# Editing a nanobody against an anticodon-binding domain

The target was an anticodon-binding domain-containing protein from Actinomycetota, possibly just one domain of it, and the binder was a nanobody.

Target sequence: MVYLFCHNLLPYVIEPAAGLTRSLMAFMVDAYTEDEAPNAKAGVDKRTVLKLDPRLSPVKVAGLPLSRNSDLSPKARDLAAQLRQWWNVDFDDAQAIGKRYRRQDEIGTPFCVTVDFDSPDDNAVTVRERDTMAQERVSIDKVKEYLGGKLLGC

Starting nanobody: EVQLVESGGGLVQPGGSLRLSCAASGFKFSYYDMSWVRQAPGKGLEWVATIDADGDDIDYVDSVKGRFTISRDNAKKSLYLQMNSLRAEDTAVYYCAKLDYYGLEIESRGQGTLVTVSS

In silico complex, binder last:
């Protein structure tokens, strides 16, 4: 069972700091996973992923442009800024797109939203789920609602 | 239809140089990260180098660092591999490879060009 770090769910325990530290370590050890994923290097390698319950993840969403050369970064930055009203949201346009996804997997970010070359035409982004690597095309107008349903009141 | 056509392979002595080219067509070349991979006789595919769509993020397998240079020309829809200080273990068929839209796996590759490094 994963405990929420919301203030209302903290147990009434005499030594909460020591108990919280050990509980945090147990959650981190339990969440740490190496699974297999296709890679850009002509193979399958182990993906390091921190499969935390989304309520425990430090970053809830990452906003990513597919490429910097196409002005996609400003749009991804703007989307990330809009979502920051509700969650801790990262923005990352460093290095190749696949490396951005892997960095978020390693810190336990449950969702990435990617602004791509089709986004101006269909007003949509791709939402990638951390654990399954599943991708879904979601209208920009509906991204907050979509993530709200997935993040269960976070 | 995605097409990737490699050229520039051949026979070269150890310490020599070759420049491989890959002509791409049938897709928006500038949208995709690209790789060189190689296959030595009787071996599996080995990743050699990757360059992102912007040309800003480049990675090499350790065995070729400092000797090989990947580059791209998005206007010409071309990918290149400059191979210097060639060694016998570089002998392989070299393939140009297109990654998927999100840069997560290889989606397509060409027929390859043979590089033989021998005395």
């Amino acid at each position: 069972m994963v405990y929420l770090f919301c203030h209302n769910l903290l147990p009434y325990v005499i030594e909460p700091a020591a108990g919280l530290t050990r509980s945090l370590m147990a959650f981190m050890v339990d969440a740490y996973t190496e699974d297999e994923a296709p890679n850009a290097k002509a193979g399958v390698d182990k993906r390091t992923v921190l499969k935390l319950d989304p309520r425990l993840s430090p970053v809830k969403v990452a906003g990513l442009p597919l490429s910097r050369n196409s002005d996609l970064s400003p749009k991804a930055r703007d989307l990330a800024a809009q979502l920051r009203q509700w969650w801790n949201v990262d923005f990352d346009d460093a290095q190749a797109i696949g490396k951005r996804y892997r960095r978020q997997d390693e810190i336990g970010t449950p969702f990435c939203v990617t602004v791509d070359f089709d986004s101006p035409d269909d007003n949509a982004v791709t939402v990638r789920e951390r654990d399954t690597m599943a991708q879904e095309r979601v209208s920009i107008d509906k991204v907050k609602e979509y993530l709200g349903g997935k993040l269960l009141g976070c | 239809e995605v097409q990737l056509v490699e050229s520039g392979g051949g026979l070269v002595q150890p310490g020599g140089s070759l420049r491989l080219s890959c002509a791409a067509s049938g897709f928006k070349f500038s949208y995709y990260d690209m790789s060189w991979v190689r296959q030595a006789p009787g071996k599996g595919l080995e990743w050699v180098a990757t360059i992102d769509a912007d040309g800003d993020d480049i990675d090499y397998v350790d065995s070729v660092k400092g000797r090989f240079t990947i580059s791209r020309d998005n206007a010409k829809k071309s990918l290149y591999l400059q191979m210097n200080s060639l060694r016998a273990e570089d002998t392989a068929v070299y393939y140009c490879a297109k990654l998927d839209y999100y840069g997560l796996e290889i989606e397509s590759r060409g027929q390859g060009t043979l590089v033989t490094v021998s005395s």

Residues are numbered sequentially along each chain, not by an antibody scheme. At the start, aspartates in the nanobody's CDR2 loop faced target Ser67, Arg68, Ala96 and Lys99. Tyrosines in CDR3 lay against a surface that included target Leu66, Phe117 and Thr126, while other CDR3 residues and the framework met the target stretch from Pro38 to Ala42.

All structures and binding outcomes here were predicted by computer, not measured. Each mutant was made from, and compared with, the best design so far, called the reference.

## 1. L99D/Y102W

L99D/Y102W was predicted to impair binding severely. In the reference, binder Leu99 rested against target Ala40, and binder Tyr102 lay among target Leu66, Tyr101 and Gln135 while hydrogen bonding to Thr126. The mutant had no reliable bound structure. A charge in a nonpolar spot or an oversized ring could each explain this, and the paired edits could not be separated.

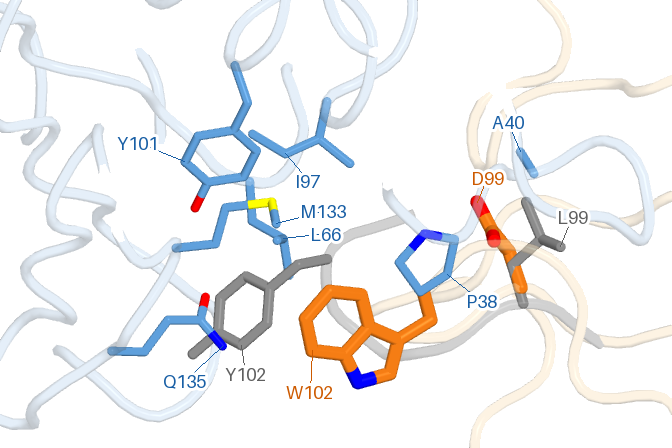
L99D/Y102W laid onto the reference pose, with old side chains in gray, new ones in orange and target residues, including Ala40, Leu66 and Tyr101, in blue. These views use one predicted model apiece and draw its polar contacts as dashes; the text goes by what most predictions agree on, which may be fewer bonds.

## 2. D54H

D54H likely disfavored complex formation, by a large predicted margin. Binder Asp54, in CDR2, had made hydrogen bonds to target Ser67 and the backbone of Arg68. With histidine, the nanobody could not be placed with confidence. A small carboxylate accepts hydrogen bonds well, and a larger, mostly neutral ring probably could not reproduce its fit.

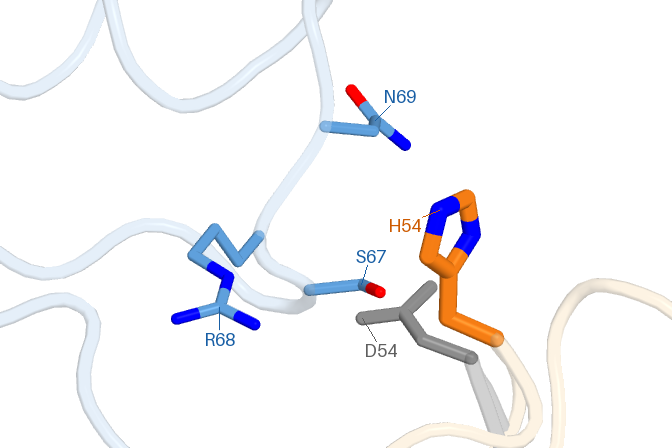
D54H beside target Ser67, Arg68 and Asn69.

## 3. L99H

The modelled interface after L99H was plausibly less stable. Histidine at this CDR3 position still touched target Ala40, as leucine had. Elsewhere, binder Leu45 gained contact with target Ala42, but binder Tyr101 stopped packing against target Phe117. A polar ring may have been a poorer partner for alanine's methyl group and shifted the loop.

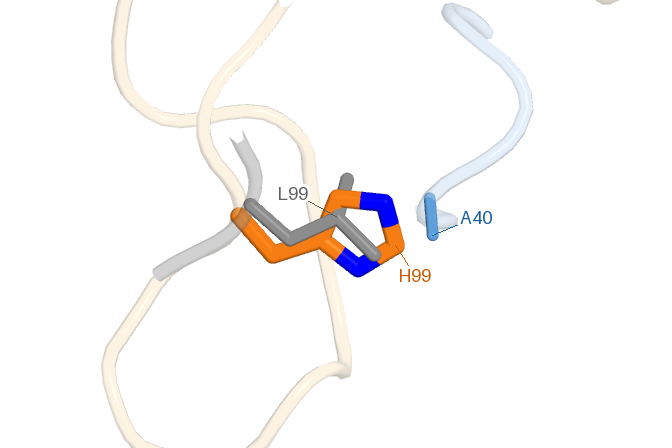
L99H beside target Ala40.

## 4. Y101M/L104Y

Y101M/L104Y appeared highly detrimental to predicted binding. Binder Tyr101 had lain against target Leu66, Asp116 and Phe117, with a hydrogen bond to the Phe117 backbone, and binder Leu104 had bonded backbone to backbone with target Ala40. No dependable pose emerged for the mutant. Methionine lacks tyrosine's ring and hydroxyl, though the extra bulk at 104 could also have been responsible.

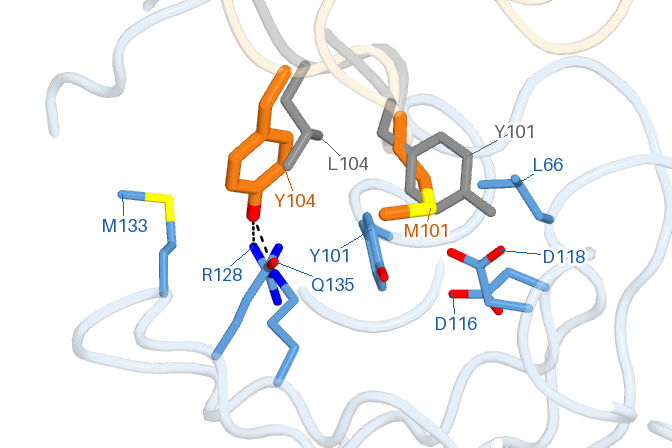
Y101M/L104Y with target residues including Leu66, Asp116 and Arg128.

## 5. Y102P

The call for Y102P was that predicted binding fell sharply. The edit removed the CDR3 ring that had touched target Leu66, Tyr101 and Gln135 and hydrogen bonded to Thr126, and the mutant's position on the target was uncertain. Proline has little of tyrosine's reach and restricts the backbone, so it may have both emptied the site and bent the loop.

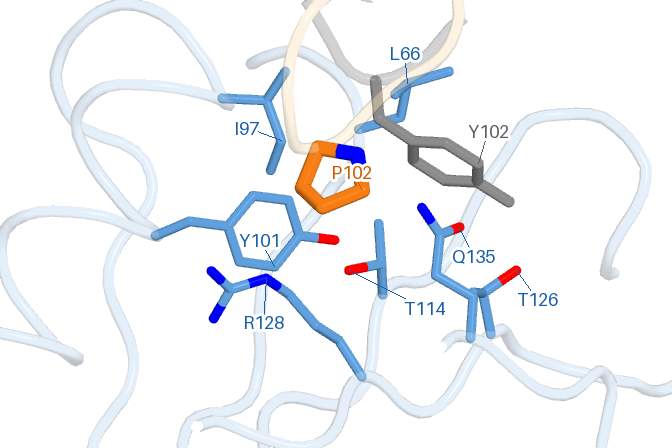
Y102P with target residues including Leu66, Tyr101, Thr126 and Gln135.

## 6. D54F

D54F was worth a look because it greatly impaired computed binding. Phenylalanine's side chain cannot form the hydrogen bonds that binder Asp54 had made to target Ser67 and Arg68, and no trustworthy complex resulted. Together with D54H, this suggested that the polar target loop preferred a small hydrogen-bond acceptor to a ring.

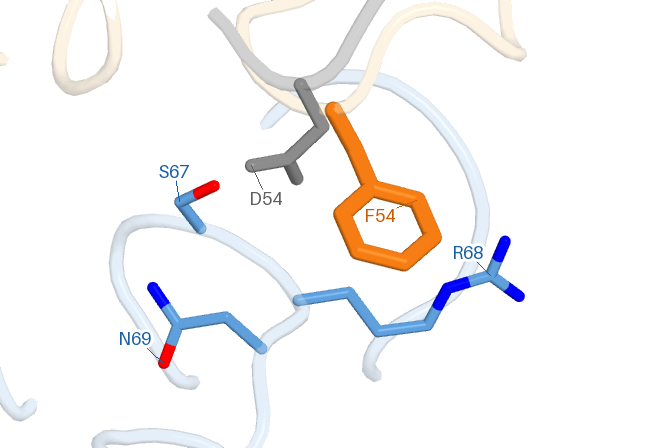
D54F beside target Ser67, Arg68 and Asn69.

## 7. L99I/L104E

L99I/L104E likely favored complex formation, according to the prediction. Binder Ile99 kept the contact with target Ala40. Glu104 gave up leucine's backbone bond to that alanine, but lay against target Tyr101, formed a salt bridge with Arg128 and hydrogen bonded to Gln135. Binder Tyr102 also gained a hydrogen bond to target Asp116.

An acid is a natural partner for arginine, but neither edit was tested alone, so the credit belonged to the pair. This mutant became the reference.

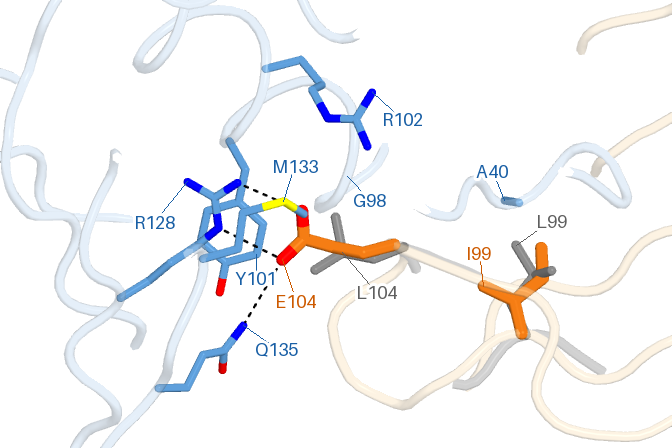
L99I/L104E with target residues including Ala40, Tyr101, Arg128 and Gln135.

## 8. D57Y

After D57Y, the modelled interface was plausibly far less stable. Binder Asp57, in CDR2, had touched target Gln95, hydrogen bonded to the Ala96 backbone and formed a salt bridge with Lys99. The mutant could not be positioned reliably. Tyrosine removed the charge and added bulk, probably spoiling a close polar fit.

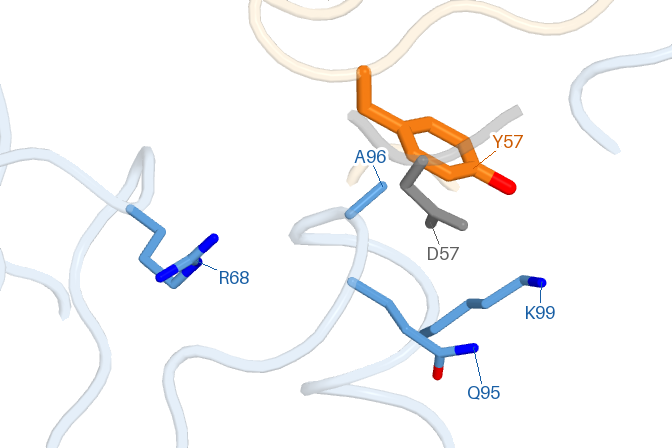
D57Y beside target Arg68, Gln95, Ala96 and Lys99.

## 9. D59W/E104W

D59W/E104W appeared very damaging to predicted binding. Both binder acids had been in salt bridges, Asp59 with target Lys99 and Glu104 with target Arg128. The tryptophan version gave no credible pose from which to read new contacts. Lost charge pairing or crowding could have been the cause, at either position.

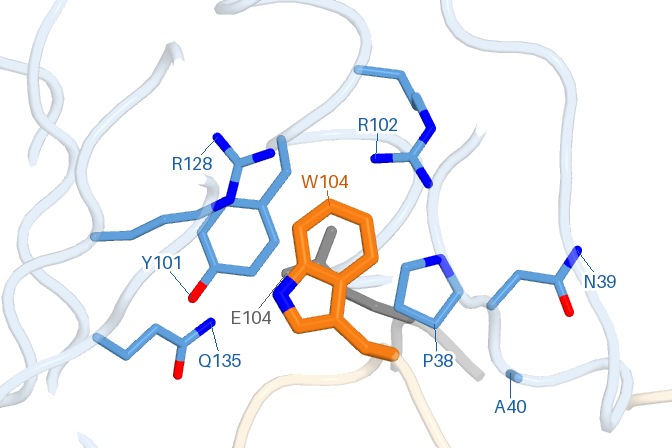
E104W with target residues including Tyr101, Arg102, Arg128 and Gln135.

## 10. S35D

The call for S35D was a steep drop in expected binding. Binder Ser35, in CDR1, had only grazed target Ala40, and the mutant had no well-defined bound position. So light a contact did not explain the loss. This position usually points into a tightly packed part of a nanobody, where a charge may have been hard to accommodate.

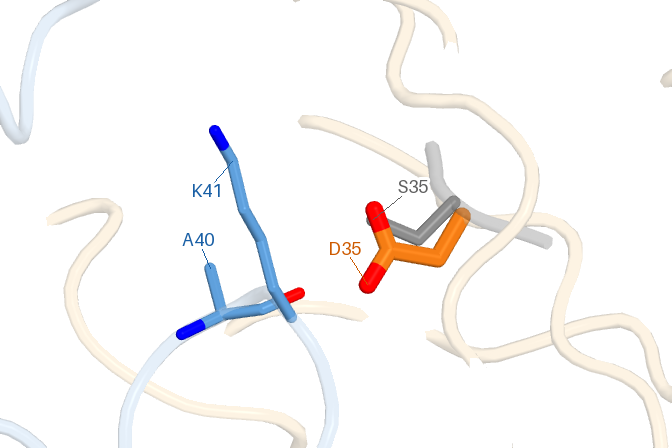
S35D beside target Ala40 and Lys41.

## 11. Y101H

Y101H was notable for impairing predicted binding. Binder His101 still touched target Leu66 and Asp116 and made a new hydrogen bond to the latter, but lost tyrosine's packing and backbone bond with target Phe117. Next door, binder Tyr102 lost its contact with target Leu66 and its bond to Asp116. The smaller ring seemed unable to span the same surface.

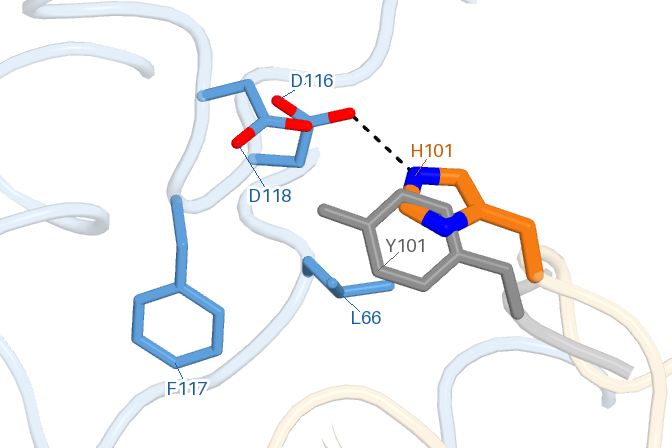
Y101H beside target Leu66, Asp116, Phe117 and Asp118.

## 12. S35G/D52N

S35G/D52N likely left complex formation about the same in the prediction, and was not carried forward. Binder Gly35 made no lasting target contact, while Asn52 stayed against target Ala96 and added a hydrogen bond to the Gln95 backbone.

Elsewhere, binder Thr50 met target Lys41, and binder Asp54 traded its bond to target Ser67 for packing against Ser67 and Arg68. Binder Val37 lost touch with target Ala42, and binder Tyr101 lost its bond to the target Phe117 backbone. Gains and losses may have cancelled.

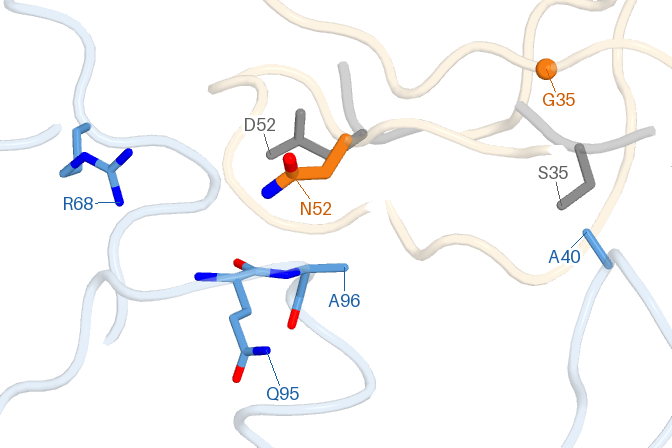
S35G/D52N with target Ala40, Arg68, Gln95 and Ala96.

## 13. E104V

The computed interface after E104V was plausibly as stable as before. Valine gave up glutamate's contacts with target Tyr101, Arg128 and Gln135, and instead touched Pro38 and bonded backbone to backbone with Ala40. Binder Val37 lost contact with target Ala42. The Arg128 salt bridge therefore seemed replaceable, since position 104 had another way to engage the target. The reference kept Glu104.

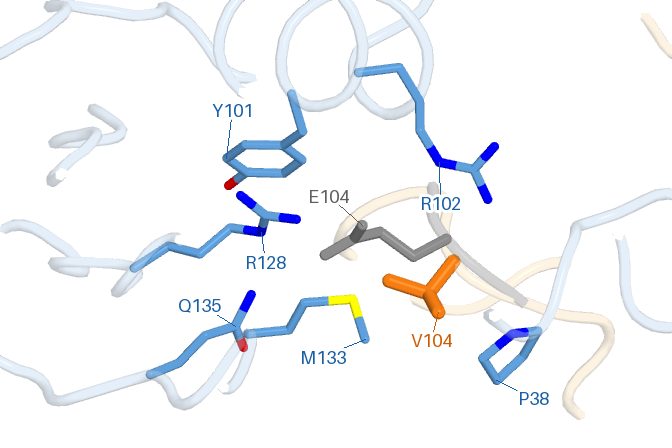
E104V with target residues including Pro38, Tyr101, Arg128 and Gln135.

## 14. Y101F

Y101F appeared strongly detrimental to modelled binding. The edit removed only the hydroxyl of binder Tyr101, yet the complex could no longer be predicted with confidence. Losing the hydrogen bond to the target Phe117 backbone was an incomplete explanation, since S35G/D52N had lost it at no net cost. A polar group may matter here more generally, which would fit histidine faring less badly than phenylalanine.

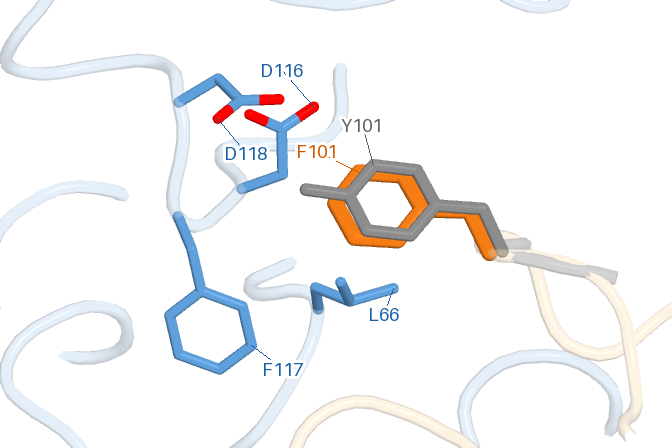
Y101F beside target Leu66, Asp116, Phe117 and Asp118.

## 15. A53L

The call for A53L was that predicted binding went up. Binder Ala53, in CDR2, had made no consistent contact with the target, whereas leucine reached target Ser67 and Phe117. The longer nonpolar side chain probably filled a gap beside the phenylalanine ring while leaving the neighboring aspartates in place. The mutant became the reference, now carrying A53L/L99I/L104E.

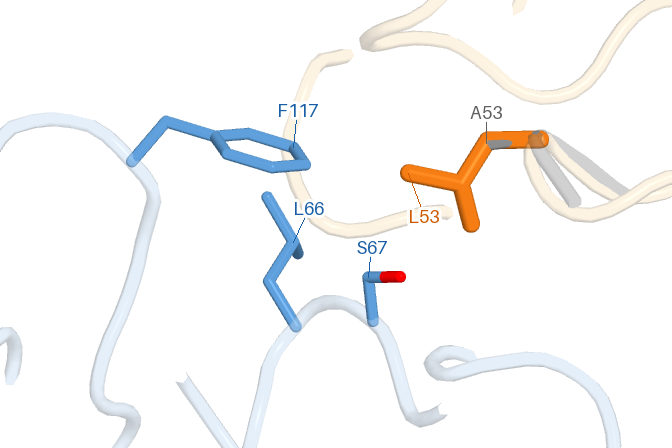
A53L beside target Leu66, Ser67 and Phe117.

## 16. D56W

D56W was worth a look because it hardly moved predicted binding. Binder Asp56 had formed a salt bridge with target Arg68 and a hydrogen bond to Asn69, while tryptophan merely brushed Asn69. Binder Asp52 also lost a salt bridge it had by then formed with target Arg68. These links seemed dispensable, perhaps because exposed charge pairs gain little over contact with water. The edit was not kept.

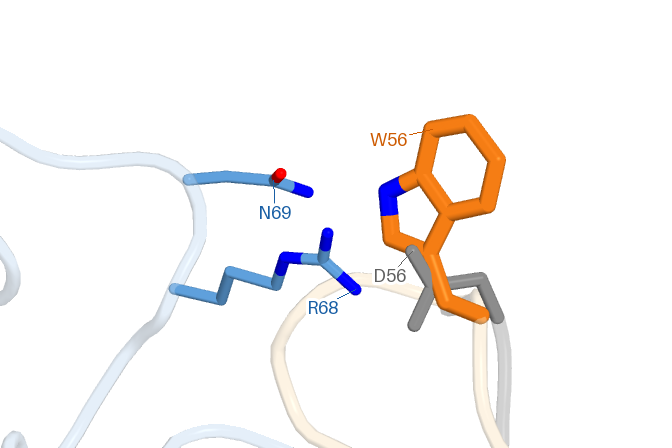
D56W beside target Arg68 and Asn69.

## 17. D100S

D100S likely favored formation of the modelled complex. Neither aspartate nor serine at this CDR3 position made a persistent target contact, and binder Glu104 lost its hydrogen bond to target Gln135, so the contacts did not explain the gain. Removing a charge may have helped the loop adopt its bound shape. The edit joined the reference.

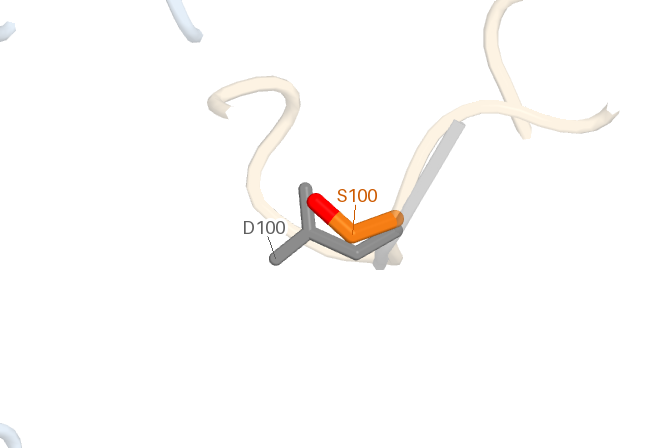
D100S, with no target residue close enough to be drawn.

## 18. D52W

After D52W, the predicted interface was plausibly less stable. Binder Trp52 lay against target Arg68, Gln95 and Ala96 but lacked aspartate's salt bridge to Arg68. Binder Asp54 also lost its salt bridge with that arginine and its contact with target Asn69, and binder Asp56 lost its bond to Asn69. Since neutral asparagine had been tolerated alongside S35G, bulk disturbing the neighbors was a likelier cause than lost charge. The reference was unchanged.

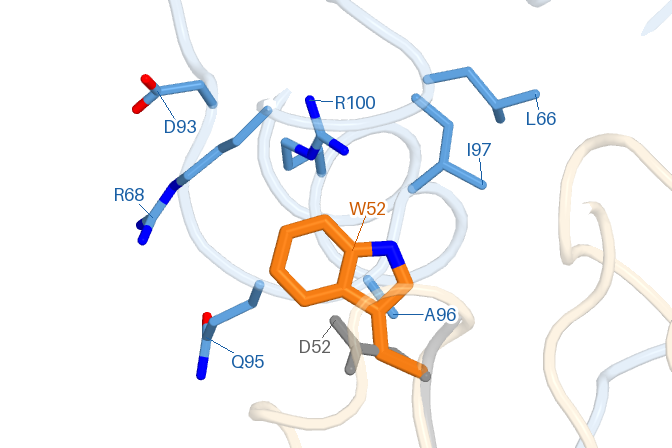
D52W with target residues including Arg68, Gln95 and Ala96.

## What this target wants from a binder

The best design overall was A53L/L99I/D100S/L104E, from mutant 17. It had a confidently modelled interface and was predicted to bind far better than the starting nanobody.

Final nanobody: EVQLVESGGGLVQPGGSLRLSCAASGFKFSYYDMSWVRQAPGKGLEWVATIDLDGDDIDYVDSVKGRFTISRDNAKKSLYLQMNSLRAEDTAVYYCAKISYYGEEIESRGQGTLVTVSS

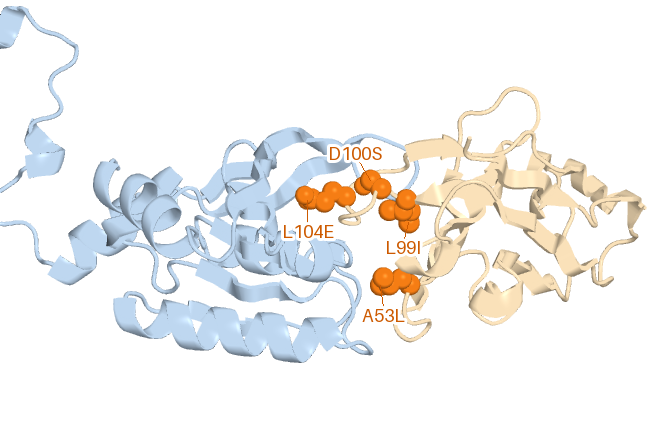
The whole final complex, with the target in pale blue, the binder in pale orange and the side chains that differ from the start as orange spheres.

In CDR2, the predictions favored short acids at binder positions 54 and 57, facing the target's Ser67 to Asn69 loop and Lys99 respectively. Binder Asp59 also paired with that lysine, though it was never tested alone. Nonpolar leucine was favored at 53, within reach of target Phe117. Position 52 seemed to suit a compact polar residue, while 56 tolerated even tryptophan.

In CDR3, they favored tyrosines at binder positions 101 and 102, combining ring packing with hydrogen bonds around target Asp116, Phe117 and Thr126. Position 99 did best with an aliphatic side chain against target Ala40, and serine was preferred to aspartate at 100. Glutamate and valine served about equally at 104, through different contacts.

The predictions argued against rings at binder positions 54 and 57, tryptophan at 52, aspartate at 35, histidine at 99 and the tested replacements of either CDR3 tyrosine, even by phenylalanine at 101. Overall, they favored preserving the close polar fits and adding nonpolar contact where a small side chain had left room.